# Fitting a minibinder to a DUF86 domain-containing protein

How does a small protein hold on to a surface where oily and charged groups sit side by side? That was the problem posed by our target, a DUF86 domain-containing protein from Ottowia oryzae. Its site offered helices and a loop, with nonpolar side chains to cover and polar groups that would need partners once water was displaced.

The target: MNFGRPEAYSIAPTAHILQKARDALAREDFDAAVIWSATAVEVAYVNKRIELEALDPDEGLSMVEVIKGRQELLEKIKTLAKLAGTNVGRCRHWQDLEPALNWRNRVIHRGTSVVPQTARQVLDTAEGVCEFIHGLQRPAQPANPAPATDPGGA

The starting binder, 80 residues long: MKELIKELFSNISKEDAEKVAKDKPGEYRFIYQTLKDLFQSKNPEEQLIQLHEEAKDDPEFSAIVFLAASNAAEDLEKEQ

Predicted structure:
Amino acid sequence: MNFGRPEAYSIAPTAHILQKARDALAREDFDAAVIWSATAVEVAYVNKRIELEALDPDEGLSMVEVIKGRQELLEKIKTLAKLAGTNVGRCRHWQDLEPALNWRNRVIHRGTSVVPQTARQVLDTAEGVCEFIHGLQRPAQPANPAPATDPGGA
Amino acid sequence: MKELIKELFSNISKEDAEKVAKDKPGEYRFIYQTLKDLFQSKNPEEQLIQLHEEAKDDPEFSAIVFLAASNAAEDLEKEQ
């Protein structure tokens, strides 16, 4: 049963945003592919942060508005990985994320179409980072084992 | 292709470009891979000119593109 969760209210699913990036690439809208790719990483972060910290979805929308720069996003993903008991060294294409976000900034500032190879590389990077974020889970906590059983039973 | 790279980036010394790339190795590596793929594509000279137009107002970006293009062209020549 998956109803009653904040999923009925959603910041766009990461898969939907990635599909927008793929569709843009397929129609040779390379600037849009870069923009949607970067957005997918941001949305993946916000959705996973909400999931792992059991946040209200309205707080998630506020977090999207707060992510204002590429360095802030990189640090936030590093922190999220630590919360999940891992690190970004396990993220395929992690070292490519900052250059890919630099391209998003150039596209927004310049408005000039990027070459197709750039758009493909940015999308590949976003897919790898989004896959890593999607796989993050709370580690088994040595927290109090008692609280998880009593309130649900009533 | 080497001659076009020299023409487009004639205002950038290789020594200065190497300093910039050392400071930003992730950016260099990303752009190097883009250029290897670009040079094996359909219209590599036209696309390099386009990338140069993107970079020419950003000295650090131009330096990285210059070095990455030079090295990618050299490396692809050796693979033949």

Every structure and binding effect I describe was computed, and none was measured. Swapped residues always belong to the binder, and their contact partners to the target. Each candidate was built from the current lead and compared with it.

## p.Glu27Arg and p.Phe30Leu

Binder Glu27 lay against target Pro99, hydrogen-bonded to Asn102 and formed a salt bridge with Arg106. Binder Phe30 nestled among Asp96, Pro99, Ala100, Trp103, Gln121 and Val122. When p.Glu27Arg and p.Phe30Leu were introduced, the predicted complex was far weaker. No reliable pose emerged. Charge repulsion from target Arg106 or loss of the ring could explain it.

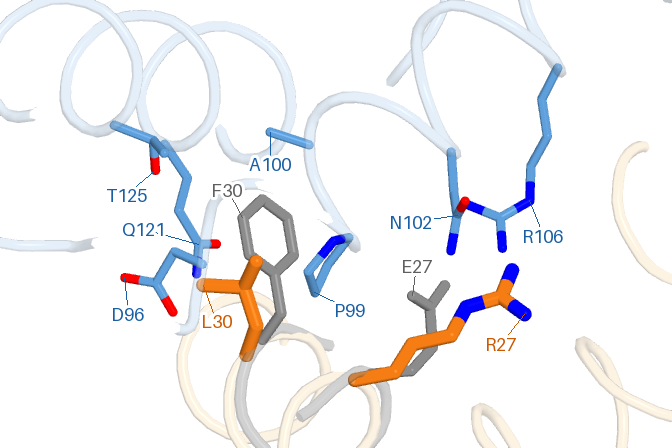
Here p.Phe30Leu and p.Glu27Arg are overlaid on the earlier pose near target Pro99 and Arg106, with old side chains gray, new ones orange and target residues blue. In every panel, a dashed line is a polar contact in that particular model; the discussion ignores those that don't recur across predictions.

## p.Gly26Glu and p.Phe30Val

Gly26 only grazed target Pro99, while Phe30 filled its broad pocket. Predicted binding under these swaps was severely impaired. The binder found no convincing position, perhaps because valine was too short to replace the ring.

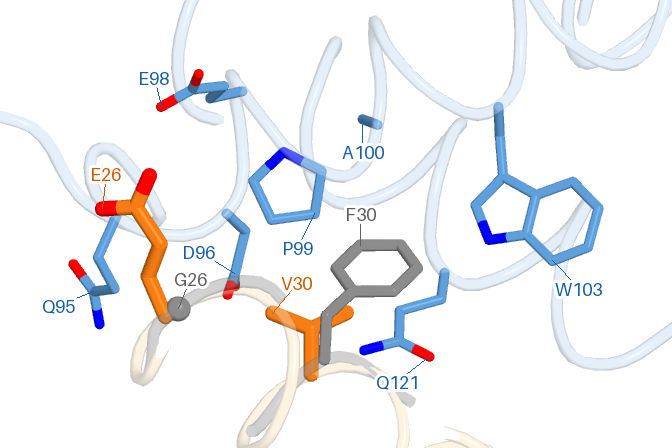
The overlay shows p.Phe30Val and p.Gly26Glu near target Gln95, Pro99 and Trp103.

## p.Gln47Lys, p.Leu51Val and p.Glu54Ala

On the next binder helix, Gln47 brushed target Val115, Pro116 and Gln117, Leu51 leaned on Trp103, and Glu54 met Thr112. I'd call this trio a heavy loser for predicted binding. Its placement was uncertain; shortening two side chains may have left gaps.

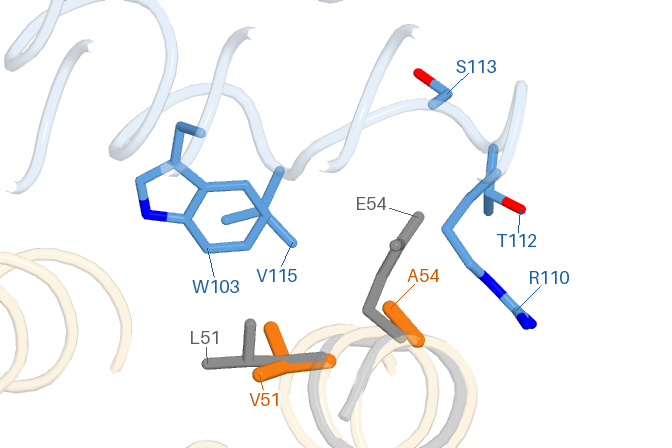
The overlay shows p.Glu54Ala and p.Leu51Val beside target Trp103 and Thr112.

## p.Leu38Glu and p.Gln50Glu

Leu38 skimmed target Val115 and Gln117. Gln50 rested on Val115 and hydrogen-bonded to the Ser113 backbone. The computed result was much weaker binding. No dependable pose formed, possibly because two acids were costly to shield from water beside a valine.

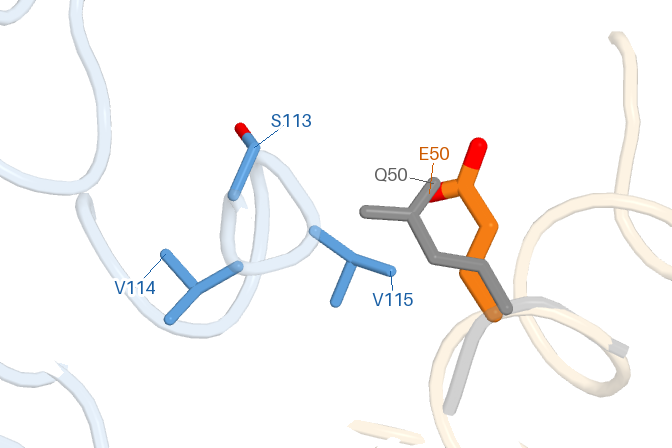
The overlay shows p.Gln50Glu along target Ser113, Val114 and Val115.

## p.Phe30Met and p.Phe61Trp

Phe30 occupied the pocket beside target Trp103, and Phe61 touched both that tryptophan and Arg106. With these swaps, the modelled complex was far weaker. The docking was unresolved, suggesting that nonpolar character could not substitute for shape.

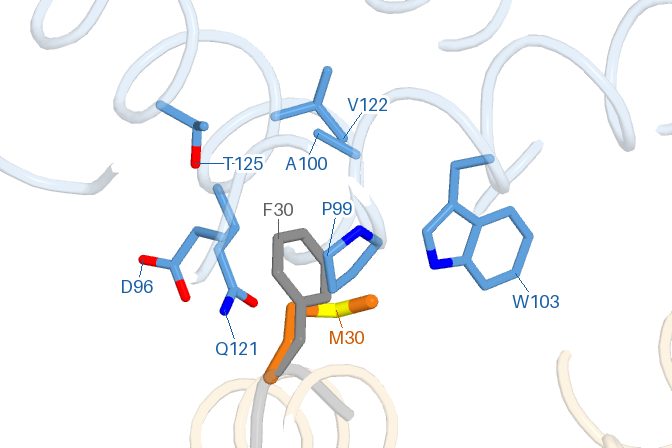
The overlay shows p.Phe30Met among target Pro99, Ala100, Trp103 and Val122.

## p.Gly26Ser and p.Glu54Pro

Gly26 had little contact with target Pro99, and Glu54 lay against Thr112. Predicted binding under this pair was greatly improved, and it became the current lead.

Ser26 hydrogen-bonded to the target's Gln95 backbone and settled against Pro99, while Pro54 reached Trp103 as well as Thr112. Binder Arg29 gained a hydrogen bond to target Gln95, and binder Leu38 and Gln47 engaged target Gln117, although binder Gln33 slipped from target Gln121. Both the new hydroxyl and the extra cover for the tryptophan may have helped.

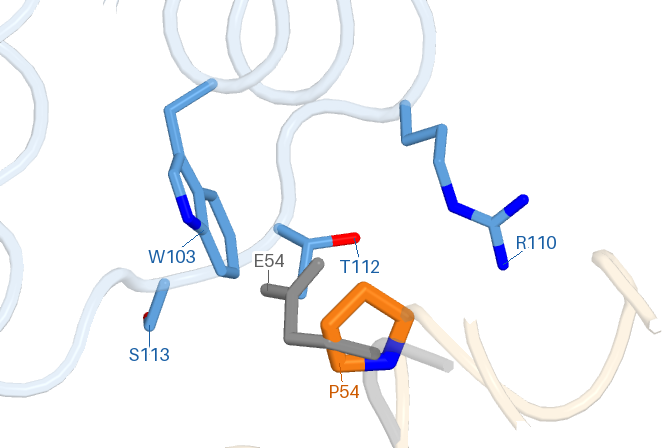
The close-up shows p.Glu54Pro beside target Trp103 and Thr112.

## p.Glu27Met, p.Arg29Gln and p.Leu38Ile

Glu27 paired with target Arg106, Arg29 paired with Asp96, and Leu38 touched Gln117. I'd call these swaps a substantial predicted loss. No trustworthy pose remained, plausibly because both salt bridges were removed together.

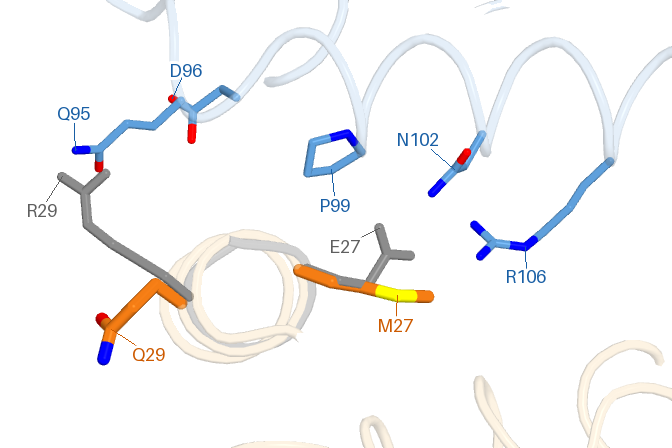
The overlay shows p.Glu27Met and p.Arg29Gln facing target Arg106 and Asp96.

## p.Phe30His and p.Gln47Asn

Phe30 sat in its pocket, and Gln47 hydrogen-bonded to target Gln117. The calculation gave much weaker binding. The arrangement was uncertain: histidine may have been too polar for the pocket, or asparagine too short for the bond.

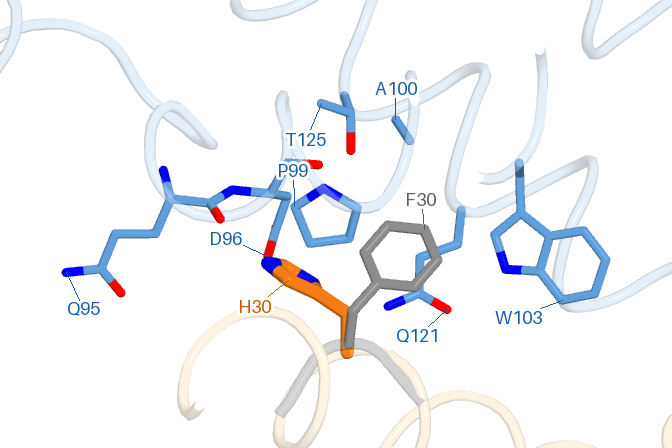
The overlay shows p.Phe30His near target Pro99, Ala100 and Trp103.

## p.Arg29Tyr and p.Leu38Phe

Arg29 bonded to target Gln95 and Asp96, while Leu38 leaned on Gln117. When both became aromatic, the predicted complex was far weaker. No clear pose appeared; the lost charge pair or added bulk might have been responsible.

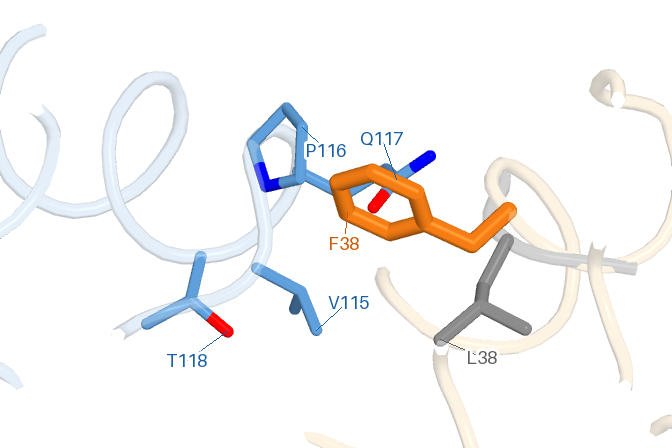
The overlay shows p.Leu38Phe near target Val115 and Gln117.

## p.Ser26Leu, p.Gln50Glu and p.Asn71Asp

Ser26 held the target's Gln95 backbone and touched Pro99, Gln50 contacted Val115, and Asn71 had no steady partner. Predicted binding under these swaps was badly impaired.

The binder adopted a different pose, with Leu26 against target Ile11, Gly60 and Leu61, and Glu50 salt-bridged to target Arg27. Binder Asp71 remained unengaged. These new contacts apparently could not repay those given up.

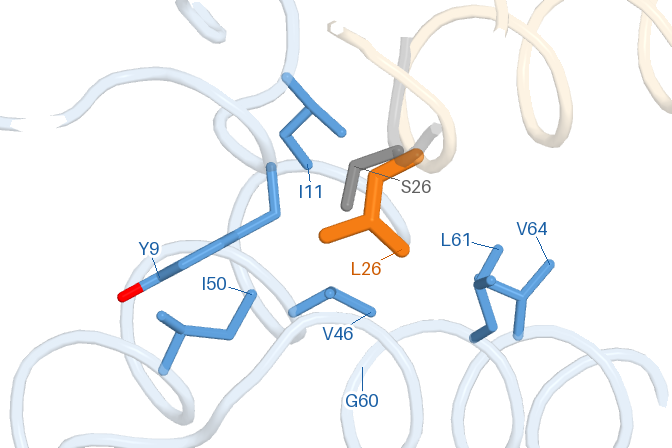
With the old binder laid onto the new pose, p.Ser26Leu appears near target Ile11, Gly60 and Leu61.

## p.Glu27Ile and p.Phe61Ile

Both old residues contacted target Arg106, Glu27 through its charge and Phe61 through its ring. I'd call this candidate a big loser in predicted binding. It lacked a credible pose, perhaps because isoleucine could reproduce neither interaction.

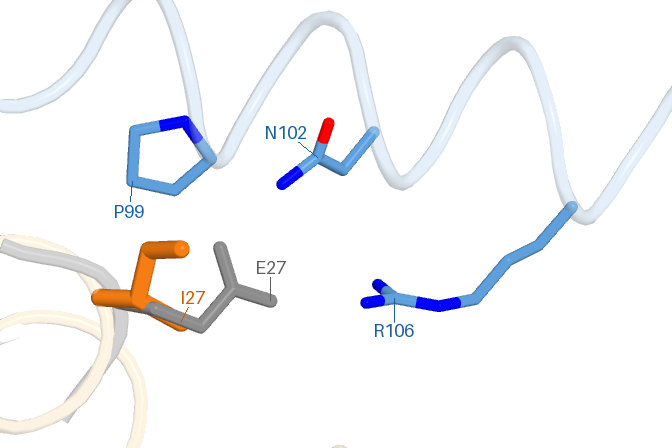
The overlay shows p.Glu27Ile near target Pro99, Asn102 and Arg106.

## p.Phe30His and p.Pro54Asp

Phe30 and Pro54 both touched target Trp103, and Pro54 also met Thr112. Computed binding was much weaker. The pose was unreliable, and I suspect a polar ring and an acid made poor cover for the tryptophan.

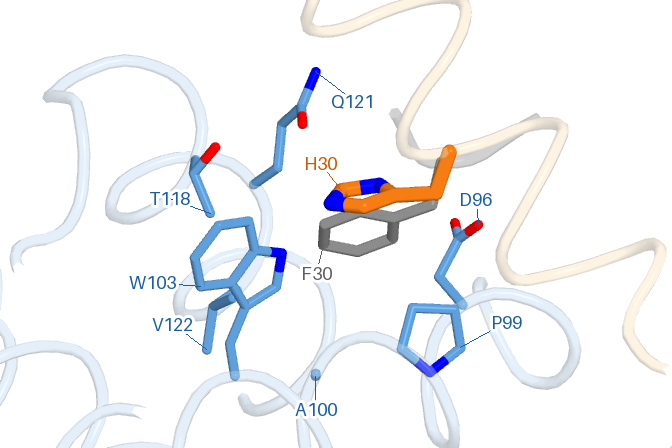
The close-up shows p.Phe30His among target Pro99, Trp103 and Val122.

## p.Arg29Glu, p.Thr34Asp and p.Gln47Tyr

Arg29 paired with target Asp96, Thr34 touched Gln117 and Thr118 while hydrogen-bonding to Gln121, and Gln47 bonded to Gln117. Once these swaps were in, the modelled complex was far weaker. No firm placement emerged. Target Asp96 would have lost its positive partner, one of several possible causes.

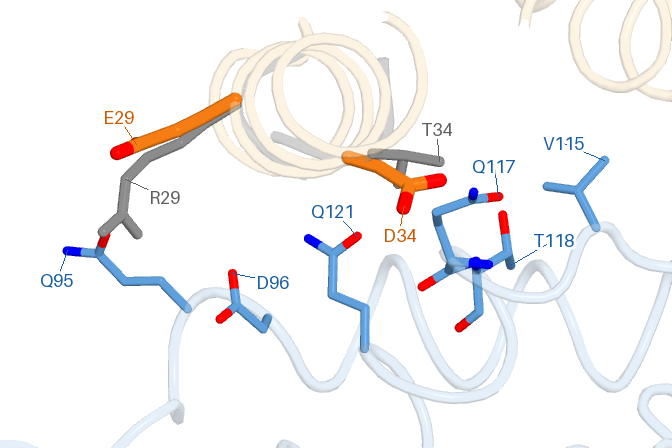
The overlay shows p.Thr34Asp and p.Arg29Glu near target Gln121 and Asp96.

## p.Gln33Arg and p.Pro54Asn

Gln33 scarcely reached target Gln121, and Pro54 lay against Trp103 and Thr112. Predicted binding under this pair was improved, making it the current lead.

Arg33 formed a salt bridge with target Asp96, and Asn54 kept both of the proline's contacts, so proline itself was not required. Binder Ile31 now touched target Trp103, and binder Gln50 regained its bond to the target's Ser113 backbone. The new charge pair was an appealing explanation, though it was not tested alone.

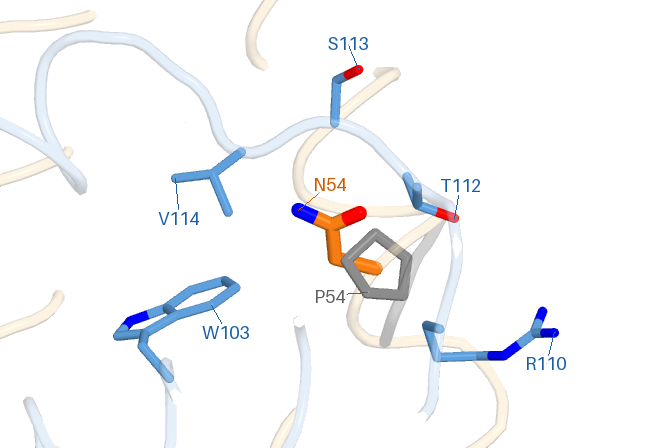
The close-up shows p.Pro54Asn beside target Trp103, Thr112 and Ser113.

## p.Ser26Asp and p.Gln50Glu

Ser26 hydrogen-bonded to target Gln95, and Gln50 to the Ser113 backbone. I'd call these swaps a loser for predicted binding.

Asp26 still touched target Gln95 and Pro99 but made no hydrogen bond, and Glu50 only skimmed the loop. Binder Ile31 and Asn54 also lost target Trp103. The likely lesson was that carboxylates cannot donate hydrogen bonds as a hydroxyl or amide can.

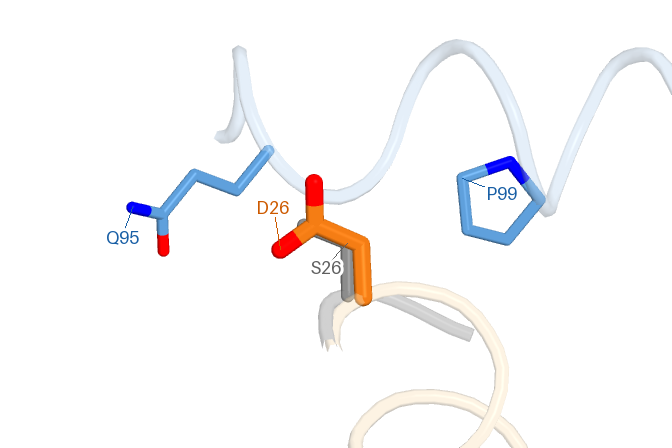
The close-up shows p.Ser26Asp beside target Gln95 and Pro99.

## p.Glu27Ser and p.Leu51Gly

Glu27 engaged target Pro99, Asn102 and Arg106, while Leu51 covered Trp103. The computation returned much weaker binding. No assured pose survived, probably because a salt bridge and a nonpolar contact vanished, and glycine may also have loosened the helix.

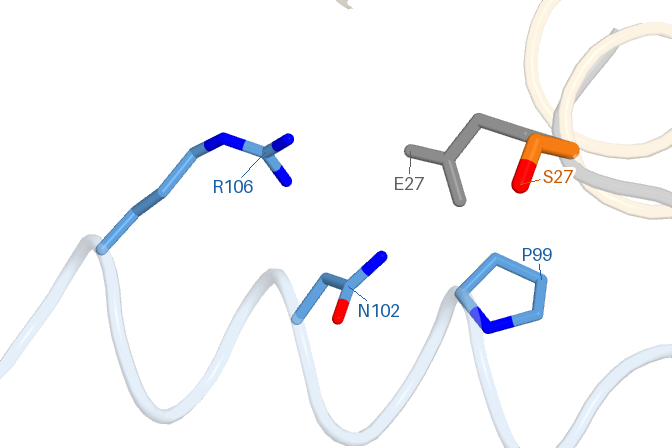
The close-up shows p.Glu27Ser near target Asn102 and Arg106.

## p.Arg29Glu, p.Ile31Asn and p.Thr34Ile

Arg29 by now only brushed target Gln95. Ile31 touched Trp103, and Thr34 met Gln117 and hydrogen-bonded to Gln121. When these swaps were introduced, the predicted complex was tighter, and it became the current lead.

Asn31 hydrogen-bonded to target Trp103, while Ile34 traded hydrogen bonds for snug contact with Gln117, Thr118 and Gln121. Glu29 had no steady partner, and binder Ser26 lost target Pro99. The tryptophan bond or the closer fit may have supplied the gain. Glu29 had appeared in a losing candidate earlier; perhaps it was tolerated here because binder Arg33 now served target Asp96.

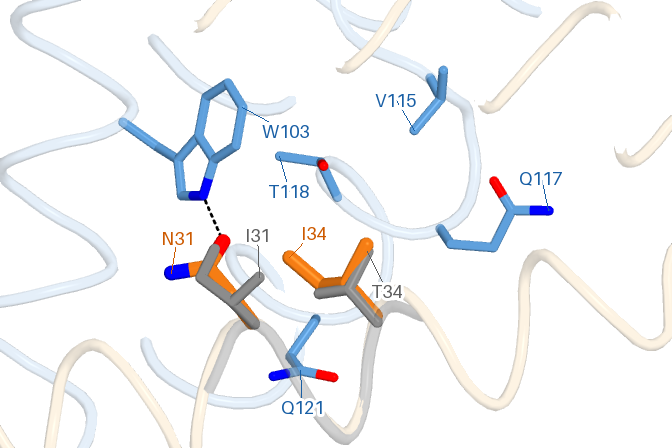
The close-up shows p.Thr34Ile and p.Ile31Asn near target Gln117, Gln121 and Trp103.

## p.Phe30Met and p.Arg33Phe

Phe30 still filled its pocket, and Arg33 paired with target Asp96 and touched Gln121. Predicted binding under these swaps was sharply impaired. The pose was indeterminate, plausibly because the pocket lost its ring and the aspartate its partner.

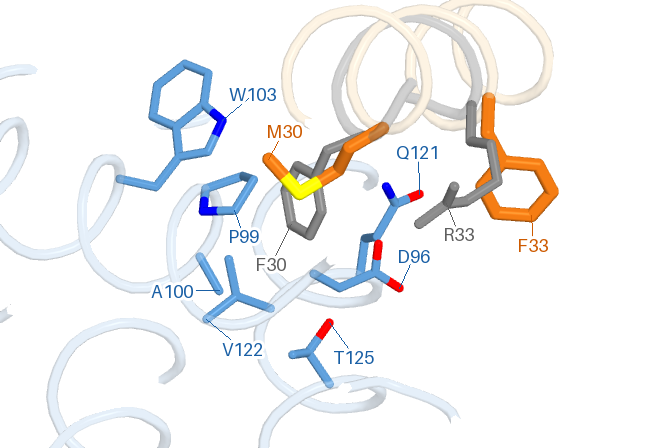
The overlay shows p.Phe30Met and p.Arg33Phe near target Asp96, Trp103 and Gln121.

## What this target asked of a binder

The best design came from the candidate that added p.Arg29Glu, p.Ile31Asn and p.Thr34Ile. Relative to the start, it also carried p.Gly26Ser, p.Gln33Arg and p.Glu54Asn. Its predicted binding was far better, and its modelled interface was confidently placed.

Its sequence: MKELIKELFSNISKEDAEKVAKDKPSEYEFNYRILKDLFQSKNPEEQLIQLHENAKDDPEFSAIVFLAASNAAEDLEKEQ

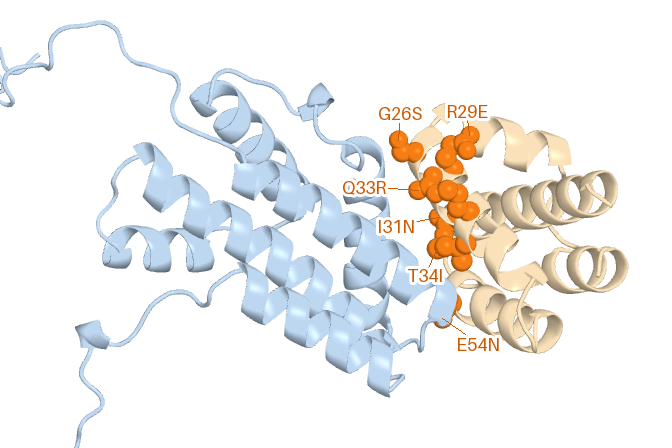
The final complex shows the target in pale blue and the binder in pale orange, with side chains that differ from the start as orange spheres.

Swaps always came in groups, so my advice on single positions is inference. The predictions favored binder Phe30 in the pocket lined by target Pro99, Ala100, Trp103 and Val122, flanked by complementary charges: binder Glu27 for target Arg106, and binder Arg33 for target Asp96.

Around target Trp103, they favored nonpolar cover from binder Leu51 and Phe61, a hydrogen bond from Asn31, and a compact, neutral residue such as Asn54. Binder Ile34, Leu38 and Gln47 suited the stretch around target Gln117. Binder Gln50 and Asn54 offered amides to the target's Ser113 backbone, and a small hydroxyl suited binder position 26.

The predictions argued against replacing binder Phe30 or Glu27, shrinking Leu51, putting acids at binder positions 26 and 50, or leaving target Asp96 without a positive partner.